# Shaping a nanobody to the strands and loops of a bacterial thioesterase domain

A surface that mixes charged and greasy side chains poses a double problem: a binder must cover the hydrophobic groups without stranding the polar ones away from water. The site studied here, on a bacterial thioesterase domain-containing protein, set tryptophans and an arginine among acidic residues on its strands, beside a loop carrying leucine and aspartates.

Target sequence: MTTEPVALTVDTINAVVQSSFPGSSHICHEIGDNYAVTRLEVDDAHIRPGGYVSGPTQFGAADAALWYACFAALGRIEQMALTSELSIRFLRPAIGKVVWARADVDIMTRRSIVGTVQVWMDDDLDRITATAQGTYAIPLAK

Starting nanobody: DVQLQASGGGSVQAGGSLRLSCVASQNNISKLRMGWYRQVPGSQRERVALIFTGLTTYAGSVEGRFTISRDNAKNSIYLQMNNLKPEDSAVYYCRAFRGKDYWGQGTQVTVSS

Here is the predicted structure of the unmutated complex.
Amino acid sequence: MTTEPVALTVDTINAVVQSSFPGSSHICHEIGDNYAVTRLEVDDAHIRPGGYVSGPTQFGAADAALWYACFAALGRIEQMALTSELSIRFLRPAIGKVVWARADVDIMTRRSIVGTVQVWMDDDLDRITATAQGTYAIPLAK
Amino acid sequence: DVQLQASGGGSVQAGGSLRLSCVASQNNISKLRMGWYRQVPGSQRERVALIFTGLTTYAGSVEGRFTISRDNAKNSIYLQMNNLKPEDSAVYYCRAFRGKDYWGQGTQVTVSS
């Protein structure tokens, strides 16, 4: 086999993530034009007292979604794209079995990608539980 | 602002079908949370179906009979309504949400026994 680039799909992203981060729970569910959607099945480790999905769990969903959205914007998987900054605002309690996040790339420069993220629970498609904005640093091209 | 135009309402006998359409004034509607609501006079609007990304959700009373879909190229969402019942008679409104709600003008659906 020649050194062909890995095709950019949901399946190839998830295969790379499982190989590089065994046990990662944040699944790339969808990838599109400058956006990505993540899915996380909630378990006891994600729940805080009171039955709510924890802030760190929602933060992780937003971070993963923005990372995958970077791949969409670049047109390739780039494992060395690293979070430079991510700010999250929790808007309402997160209750449910599945955490969703959608990240959209707002701007891409030579060295960075800036995007926004919406977080929501289950099939509650008309409410978000958190919003985030962040920047990923993109390694220099060779 | 997002402007929404809904169409496709009408009168039909019970068991029949209708297809509603909603055209948005802005491109890239995949970023919008969109859906259909309905209202009977004297009642509040109730959610019928929502679509966001590749995900959909339905009110229990219409699940299995109604299908929401999106065509990004036409900046449109649709509601295919099958096996219509008199209880489905209402004004149907298209909704989009992006930090704030945007509503289309309603389209009347009337299902006769």

All structures and outcomes described here are computed predictions, with no affinity measurements behind them. Residues are numbered sequentially along each chain, not by an antibody scheme. Each mutant was made from, and compared with, the best design so far.

## 1. I51->P

Our model suggested that I51->P severely hindered recognition of the target. The CDR2 isoleucine had only grazed target L125, yet the mutant had no reliable docked arrangement. Proline removes a backbone NH and restricts the chain, so it may have distorted the segment presenting the neighbouring binder residues.

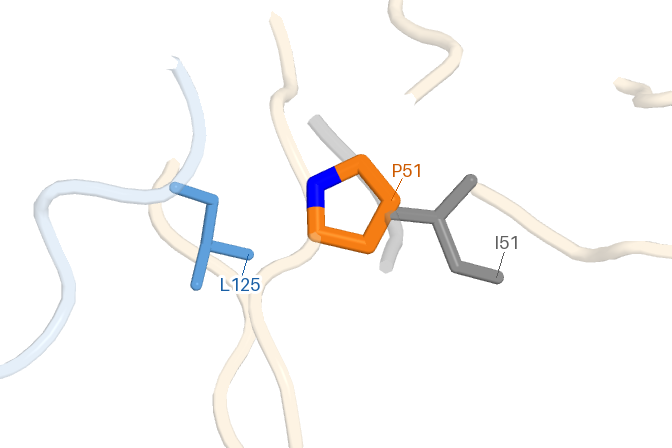
The I51->P mutant laid onto the earlier design's pose near target L125, with the old side chain gray, the new one orange and target residues blue. Each close-up shows one of several predicted models, with close polar atoms joined by dashes; the discussion ignores those that don't recur across predictions.

## 2. S30->G

Our model estimated that S30->G left binding about the same. This CDR1 position hydrogen-bonded to target R102 through its backbone both before and after, a contact that needs no side chain.

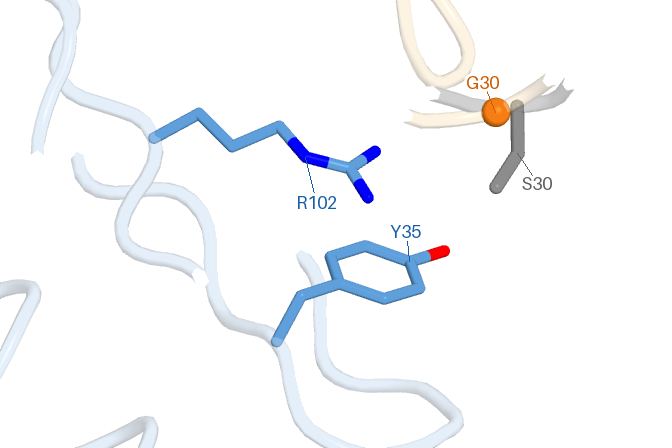
S30->G beside target Y35 and R102.

## 3. F52->Y/T53->L/G54->S

Bearing F52->Y/T53->L/G54->S, the binder was predicted to bind far less strongly. In CDR2, F52 had rested against target R102 and W120, T53 had touched target V37, and both T53 and the G54 backbone had hydrogen-bonded to target E30. The mutant could not be placed confidently. An added hydroxyl at 52 or a lost one at 53 might have been costly, but the three replacements could not be separated.

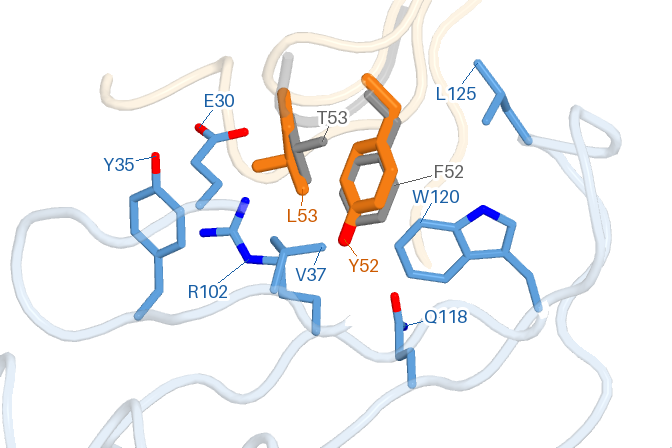
F52->Y and T53->L among target E30, V37, R102 and W120.

## 4. L50->F/G54->Y

Our model suggested that L50->F/G54->Y greatly weakened recognition. Binder L50 had lain against target L125 and D126, while G54 had offered its backbone to target E30. No dependable complex emerged. A tyrosine ring may have crowded the space around the former glycine, although neither replacement was isolated.

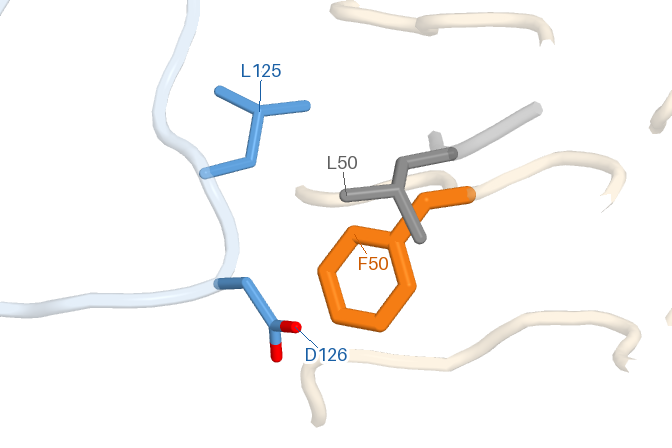
L50->F next to target L125 and D126.

## 5. F97->A

Our model estimated that F97->A boosted binding, and this mutant became the best design so far. The CDR3 phenylalanine had made no steady target contact, and alanine only brushed target Q118. The gains lay in CDR1: S30 added a hydrogen bond to target R102, the K31 backbone bonded to target Q118, and R33 shifted its bond from the backbone of target L125 to that of D126. Removing an idle ring plausibly let CDR1 settle against the site.

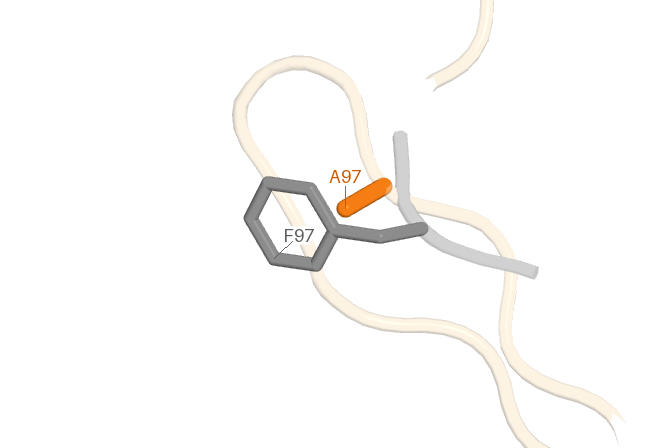
F97->A, with no target residue close enough to be drawn.

## 6. T53->R/A97->N

Bearing T53->R/A97->N, the binder was expected to hold the target much more weakly. Binder T53 had nestled against target V37, and A97 had just reached target Q118; afterwards the placement was uncertain. Arginine could have been too long, or repelled by target R102, while asparagine may have restored unwanted bulk at 97.

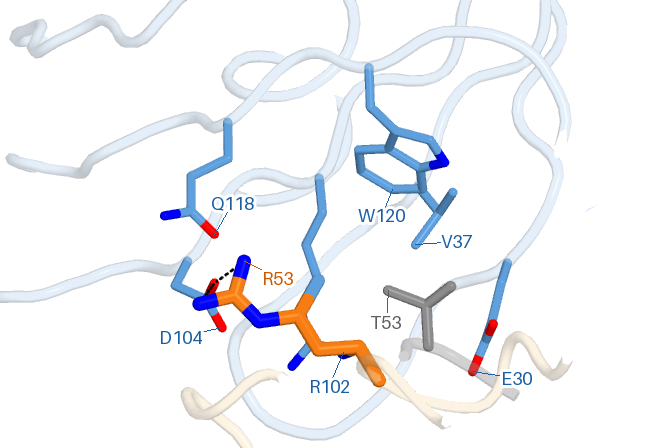
T53->R near target E30, V37 and R102.

## 7. L50->H/L55->Y/T57->I

Our model suggested that L50->H/L55->Y/T57->I sharply impaired recognition. All three original CDR2 side chains had touched target L125, with L55 also covering target W100 and W120, and T57 hydrogen-bonding to target D123. No convincing binding mode remained. The replacements brought polar groups to a largely hydrophobic patch and removed the hydroxyl facing an aspartate, and either change could have contributed.

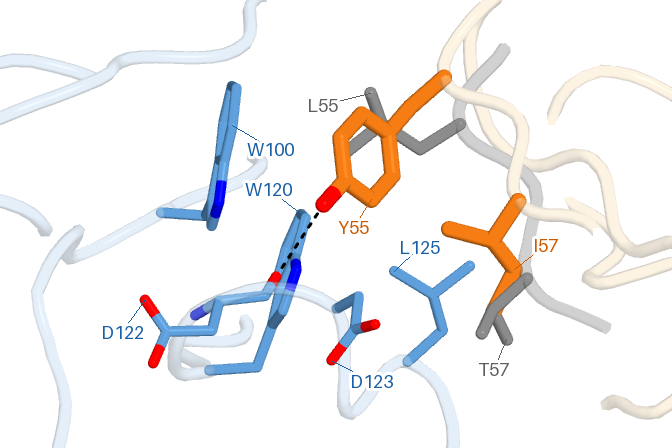
L55->Y and T57->I with target W100, W120, D123 and L125.

## 8. K31->H/I51->F/T56->I

Our model estimated that K31->H/I51->F/T56->I greatly diminished binding. Binder K31 had leaned on target D104 and bonded through its backbone to target Q118, whereas I51 and T56 had scarcely met target L125. Such modest contacts did not explain why the mutant lacked a trustworthy pose; bulkier residues may have disturbed the shape of CDR2.

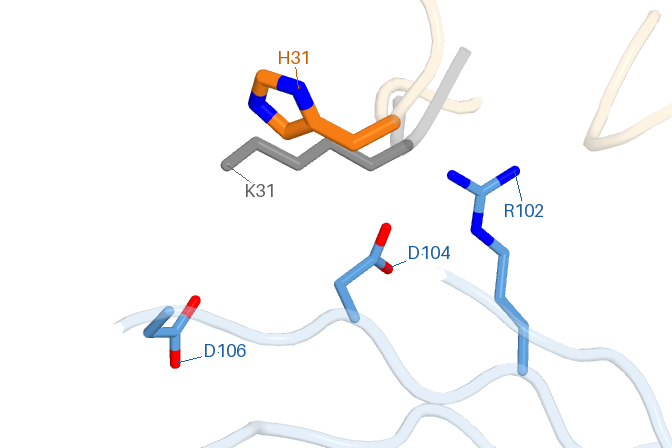
K31->H near target R102, D104 and D106.

## 9. S30->G/K31->Q

Bearing S30->G/K31->Q, the binder was predicted to bind more strongly, and both replacements were carried forward. The two CDR1 positions kept their backbone bonds to target R102 and Q118. However, the serine's additional bond to R102 disappeared, as did the lysine's contact with target D104 and a bond from binder R98 to target T116. The contacts therefore did not account for the improvement.

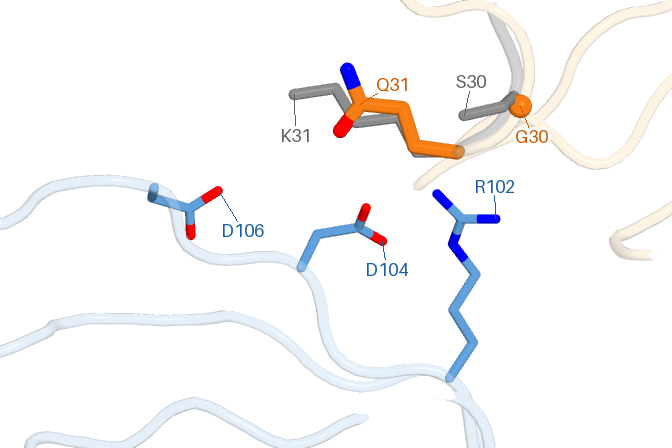
S30->G and K31->Q facing target R102, D104 and D106.

## 10. T57->I

Our model suggested that T57->I hindered recognition. Threonine had hydrogen-bonded to target D123 and packed against both D123 and L125; isoleucine kept only the packing on D123. Binder R98 regained its bond to target T116, but T53 lost touch with target R102. A small hydroxyl-bearing residue apparently suited this acidic spot better than pure hydrocarbon.

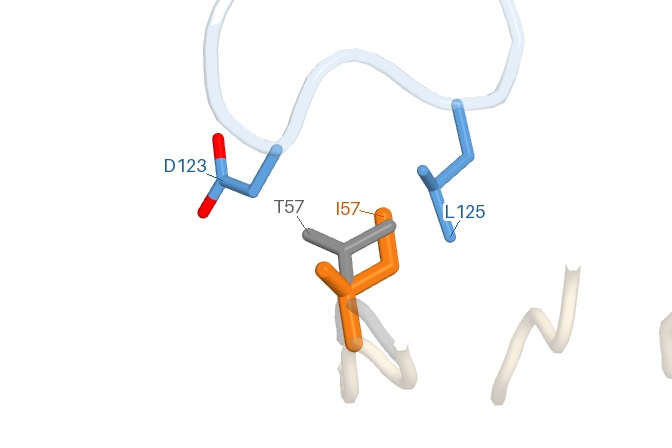
T57->I beside target D123 and L125.

## 11. G30->S/L50->Q/T57->Y

Our model estimated that G30->S/L50->Q/T57->Y diminished binding. Serine preserved the backbone bond to target R102, and glutamine stayed on target L125 while hydrogen-bonding to target D126, which also gained a salt bridge from binder R95. Tyrosine, however, lost the threonine's bond to target D123 and its contact with L125. Binder F52 and F55's predecessor L55 also left L125, and Q31 released target Q118. The new polar contacts seemingly did not repay these losses.

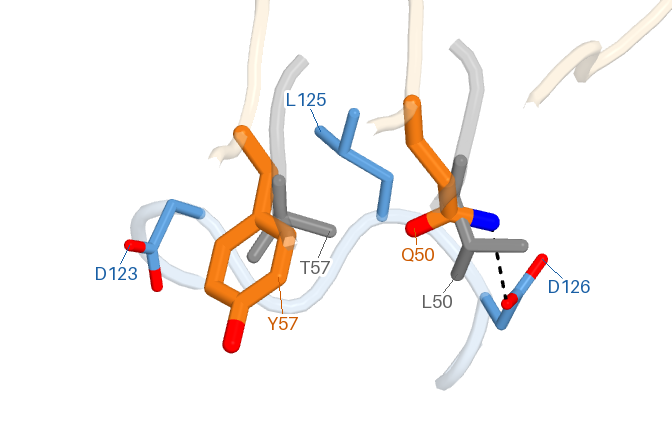
L50->Q and T57->Y around target D123, L125 and D126.

## 12. L50->F/G54->S/L55->F

Bearing L50->F/G54->S/L55->F, the binder was computed to bind more tightly, making this the best design so far. F50 retained the leucine's contacts with target L125 and D126, and F55 those with target W100, W120 and L125, probably filling these surfaces more fully. S54 hydrogen-bonded to target E30, which glycine had by then hardly reached.

Elsewhere, binder R33 and R95 formed salt bridges with target D126 as framework Y37 lost its bond to that residue, and binder F52 gained contact with target Q118. The credit belonged to the set, but it showed that F50 and S54, present in mutants 4 and 3 respectively, could be accommodated.

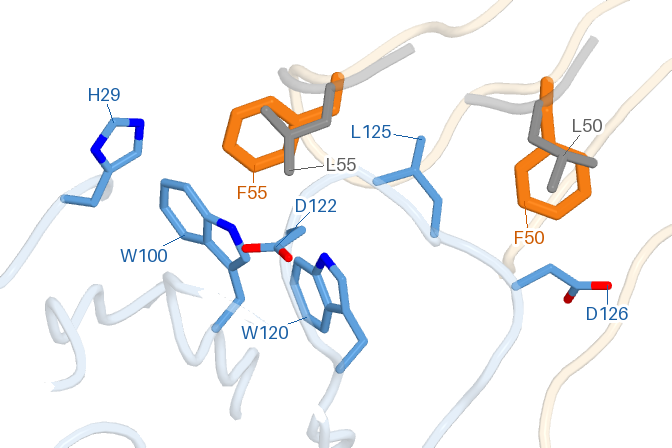
L50->F and L55->F against target W100, W120, L125 and D126.

## 13. Q31->K

Our model suggested that Q31->K had little effect on recognition, and glutamine was retained. Lysine kept the backbone bond to target Q118 and added contact with target D104, while binder R98 lost its salt bridge to target D106. These changes may have offset each other.

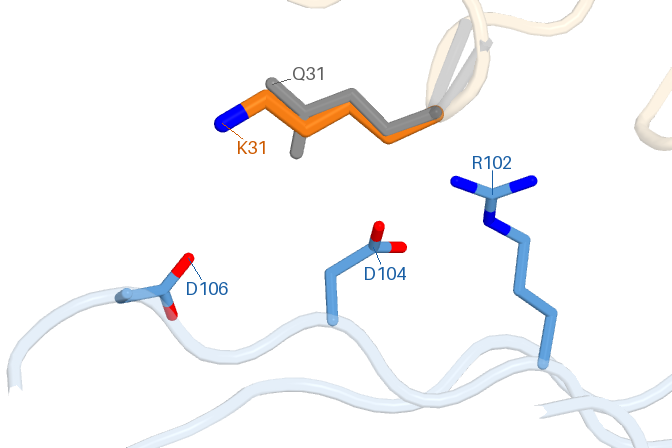
Q31->K near target R102, D104 and D106.

## 14. R98->S

Our model estimated that R98->S reduced binding. The CDR3 arginine had formed a salt bridge with target D106 and a hydrogen bond with target T116, whereas serine made no lasting contact. Reaching this acidic part of the strands appeared to need a long, positively charged side chain.

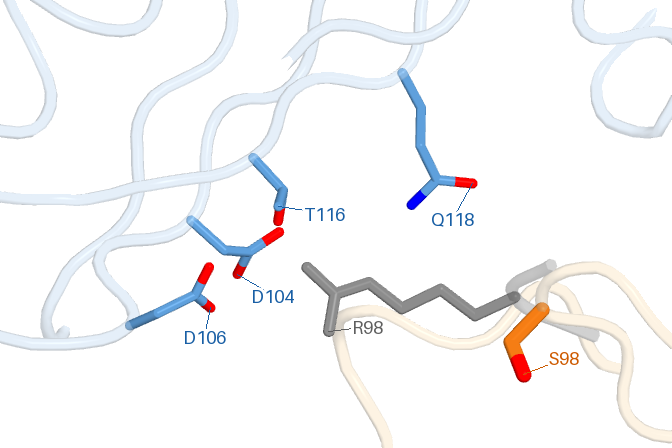
R98->S with target D104, D106, T116 and Q118.

## 15. R33->Y

Bearing R33->Y, the binder was predicted to bind far less well. This CDR1 arginine had hydrogen-bonded to target Q118 and the backbone of target D126, paired with the D126 carboxylate, and lain against target I128. With tyrosine, the model found no credible complex. A rigid, neutral ring presumably could not replace a charged group that donated hydrogen bonds in several directions.

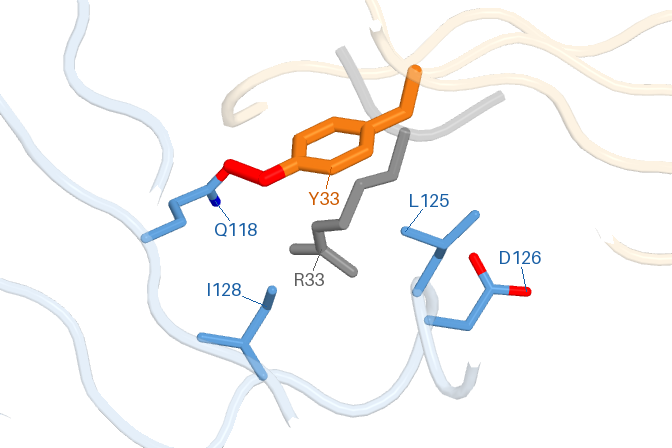
R33->Y among target Q118, L125, D126 and I128.

## 16. S54->F

Our model suggested that S54->F strongly hindered recognition. Phenylalanine found contacts with target H29 and W100 but gave up the serine's hydrogen bond to target E30. Together with the tyrosine in mutant 4, this implied that a large ring was ill suited to the position, even when it had aromatic neighbours.

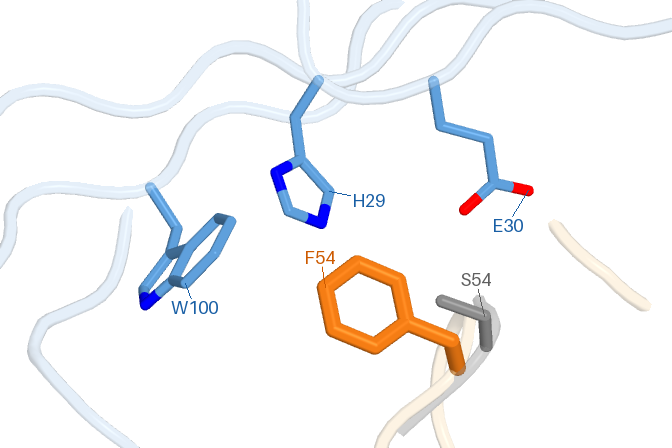
S54->F beside target H29, E30 and W100.

## 17. G30->S/F50->L/F52->M

Our model estimated that G30->S/F50->L/F52->M cut binding severely. Binder G30 had bonded to target R102, F50 had covered target L125 and D126, and F52 had spanned target R102, Q118, W120 and L125. The mutant's position on the target was unresolved. Because S30 and L50 had been tolerated in earlier designs, losing the flat F52 ring was the likeliest cause, though it was not tested alone.

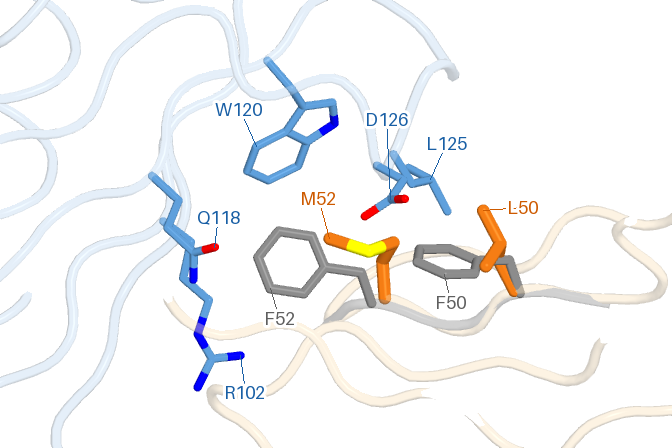
F50->L and F52->M laid onto the earlier design's pose, near target R102, Q118, W120, L125 and D126.

## The resulting design and the demands of the site

The best design overall was mutant 12, carrying S30->G/K31->Q/L50->F/G54->S/L55->F/F97->A. It had a confidently modelled interface and was predicted to bind far better than the starting nanobody.

Final nanobody: DVQLQASGGGSVQAGGSLRLSCVASQNNIGQLRMGWYRQVPGSQRERVAFIFTSFTTYAGSVEGRFTISRDNAKNSIYLQMNNLKPEDSAVYYCRAARGKDYWGQGTQVTVSS

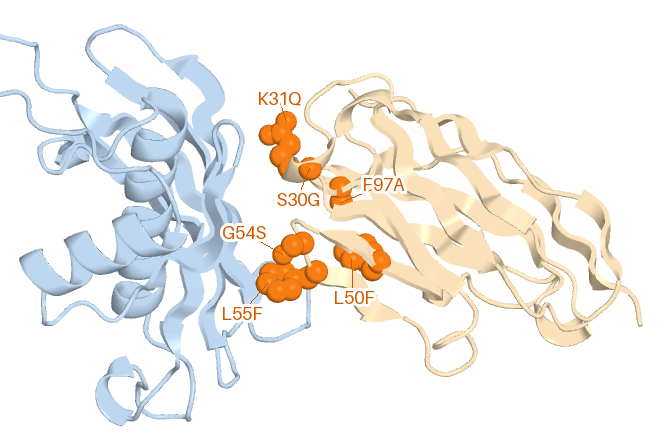
The whole final complex, with the target pale blue, the binder pale orange and side chains that differ from the start shown as orange spheres.

The predictions favored a hydrophobic CDR2 face, with phenylalanines at binder positions 50, 52 and 55 gathered around target L125 and extending over target W100 and W120. Around it, they favored arginines opposite aspartates: binder R33 and R95 at target D126, and binder R98 at target D106. Single replacements supported the importance of R33 and R98, whereas the individual rings and R95 were never tested alone.

Smaller residues suited the remaining positions. The predictions favored serine at binder 54 for target E30, alanine at 97, and threonines at 53 and 57, although T57 touched only target L125 in the final model. Binder positions 30 and 31 held target R102 and Q118 through their backbones and tolerated some variation. The changes to avoid were proline at 51, large rings at 54 or 97, isoleucine at 57 and loss of the arginine at 33 or 98; less certainly, the predictions also argued against replacing F52 or enlarging T53.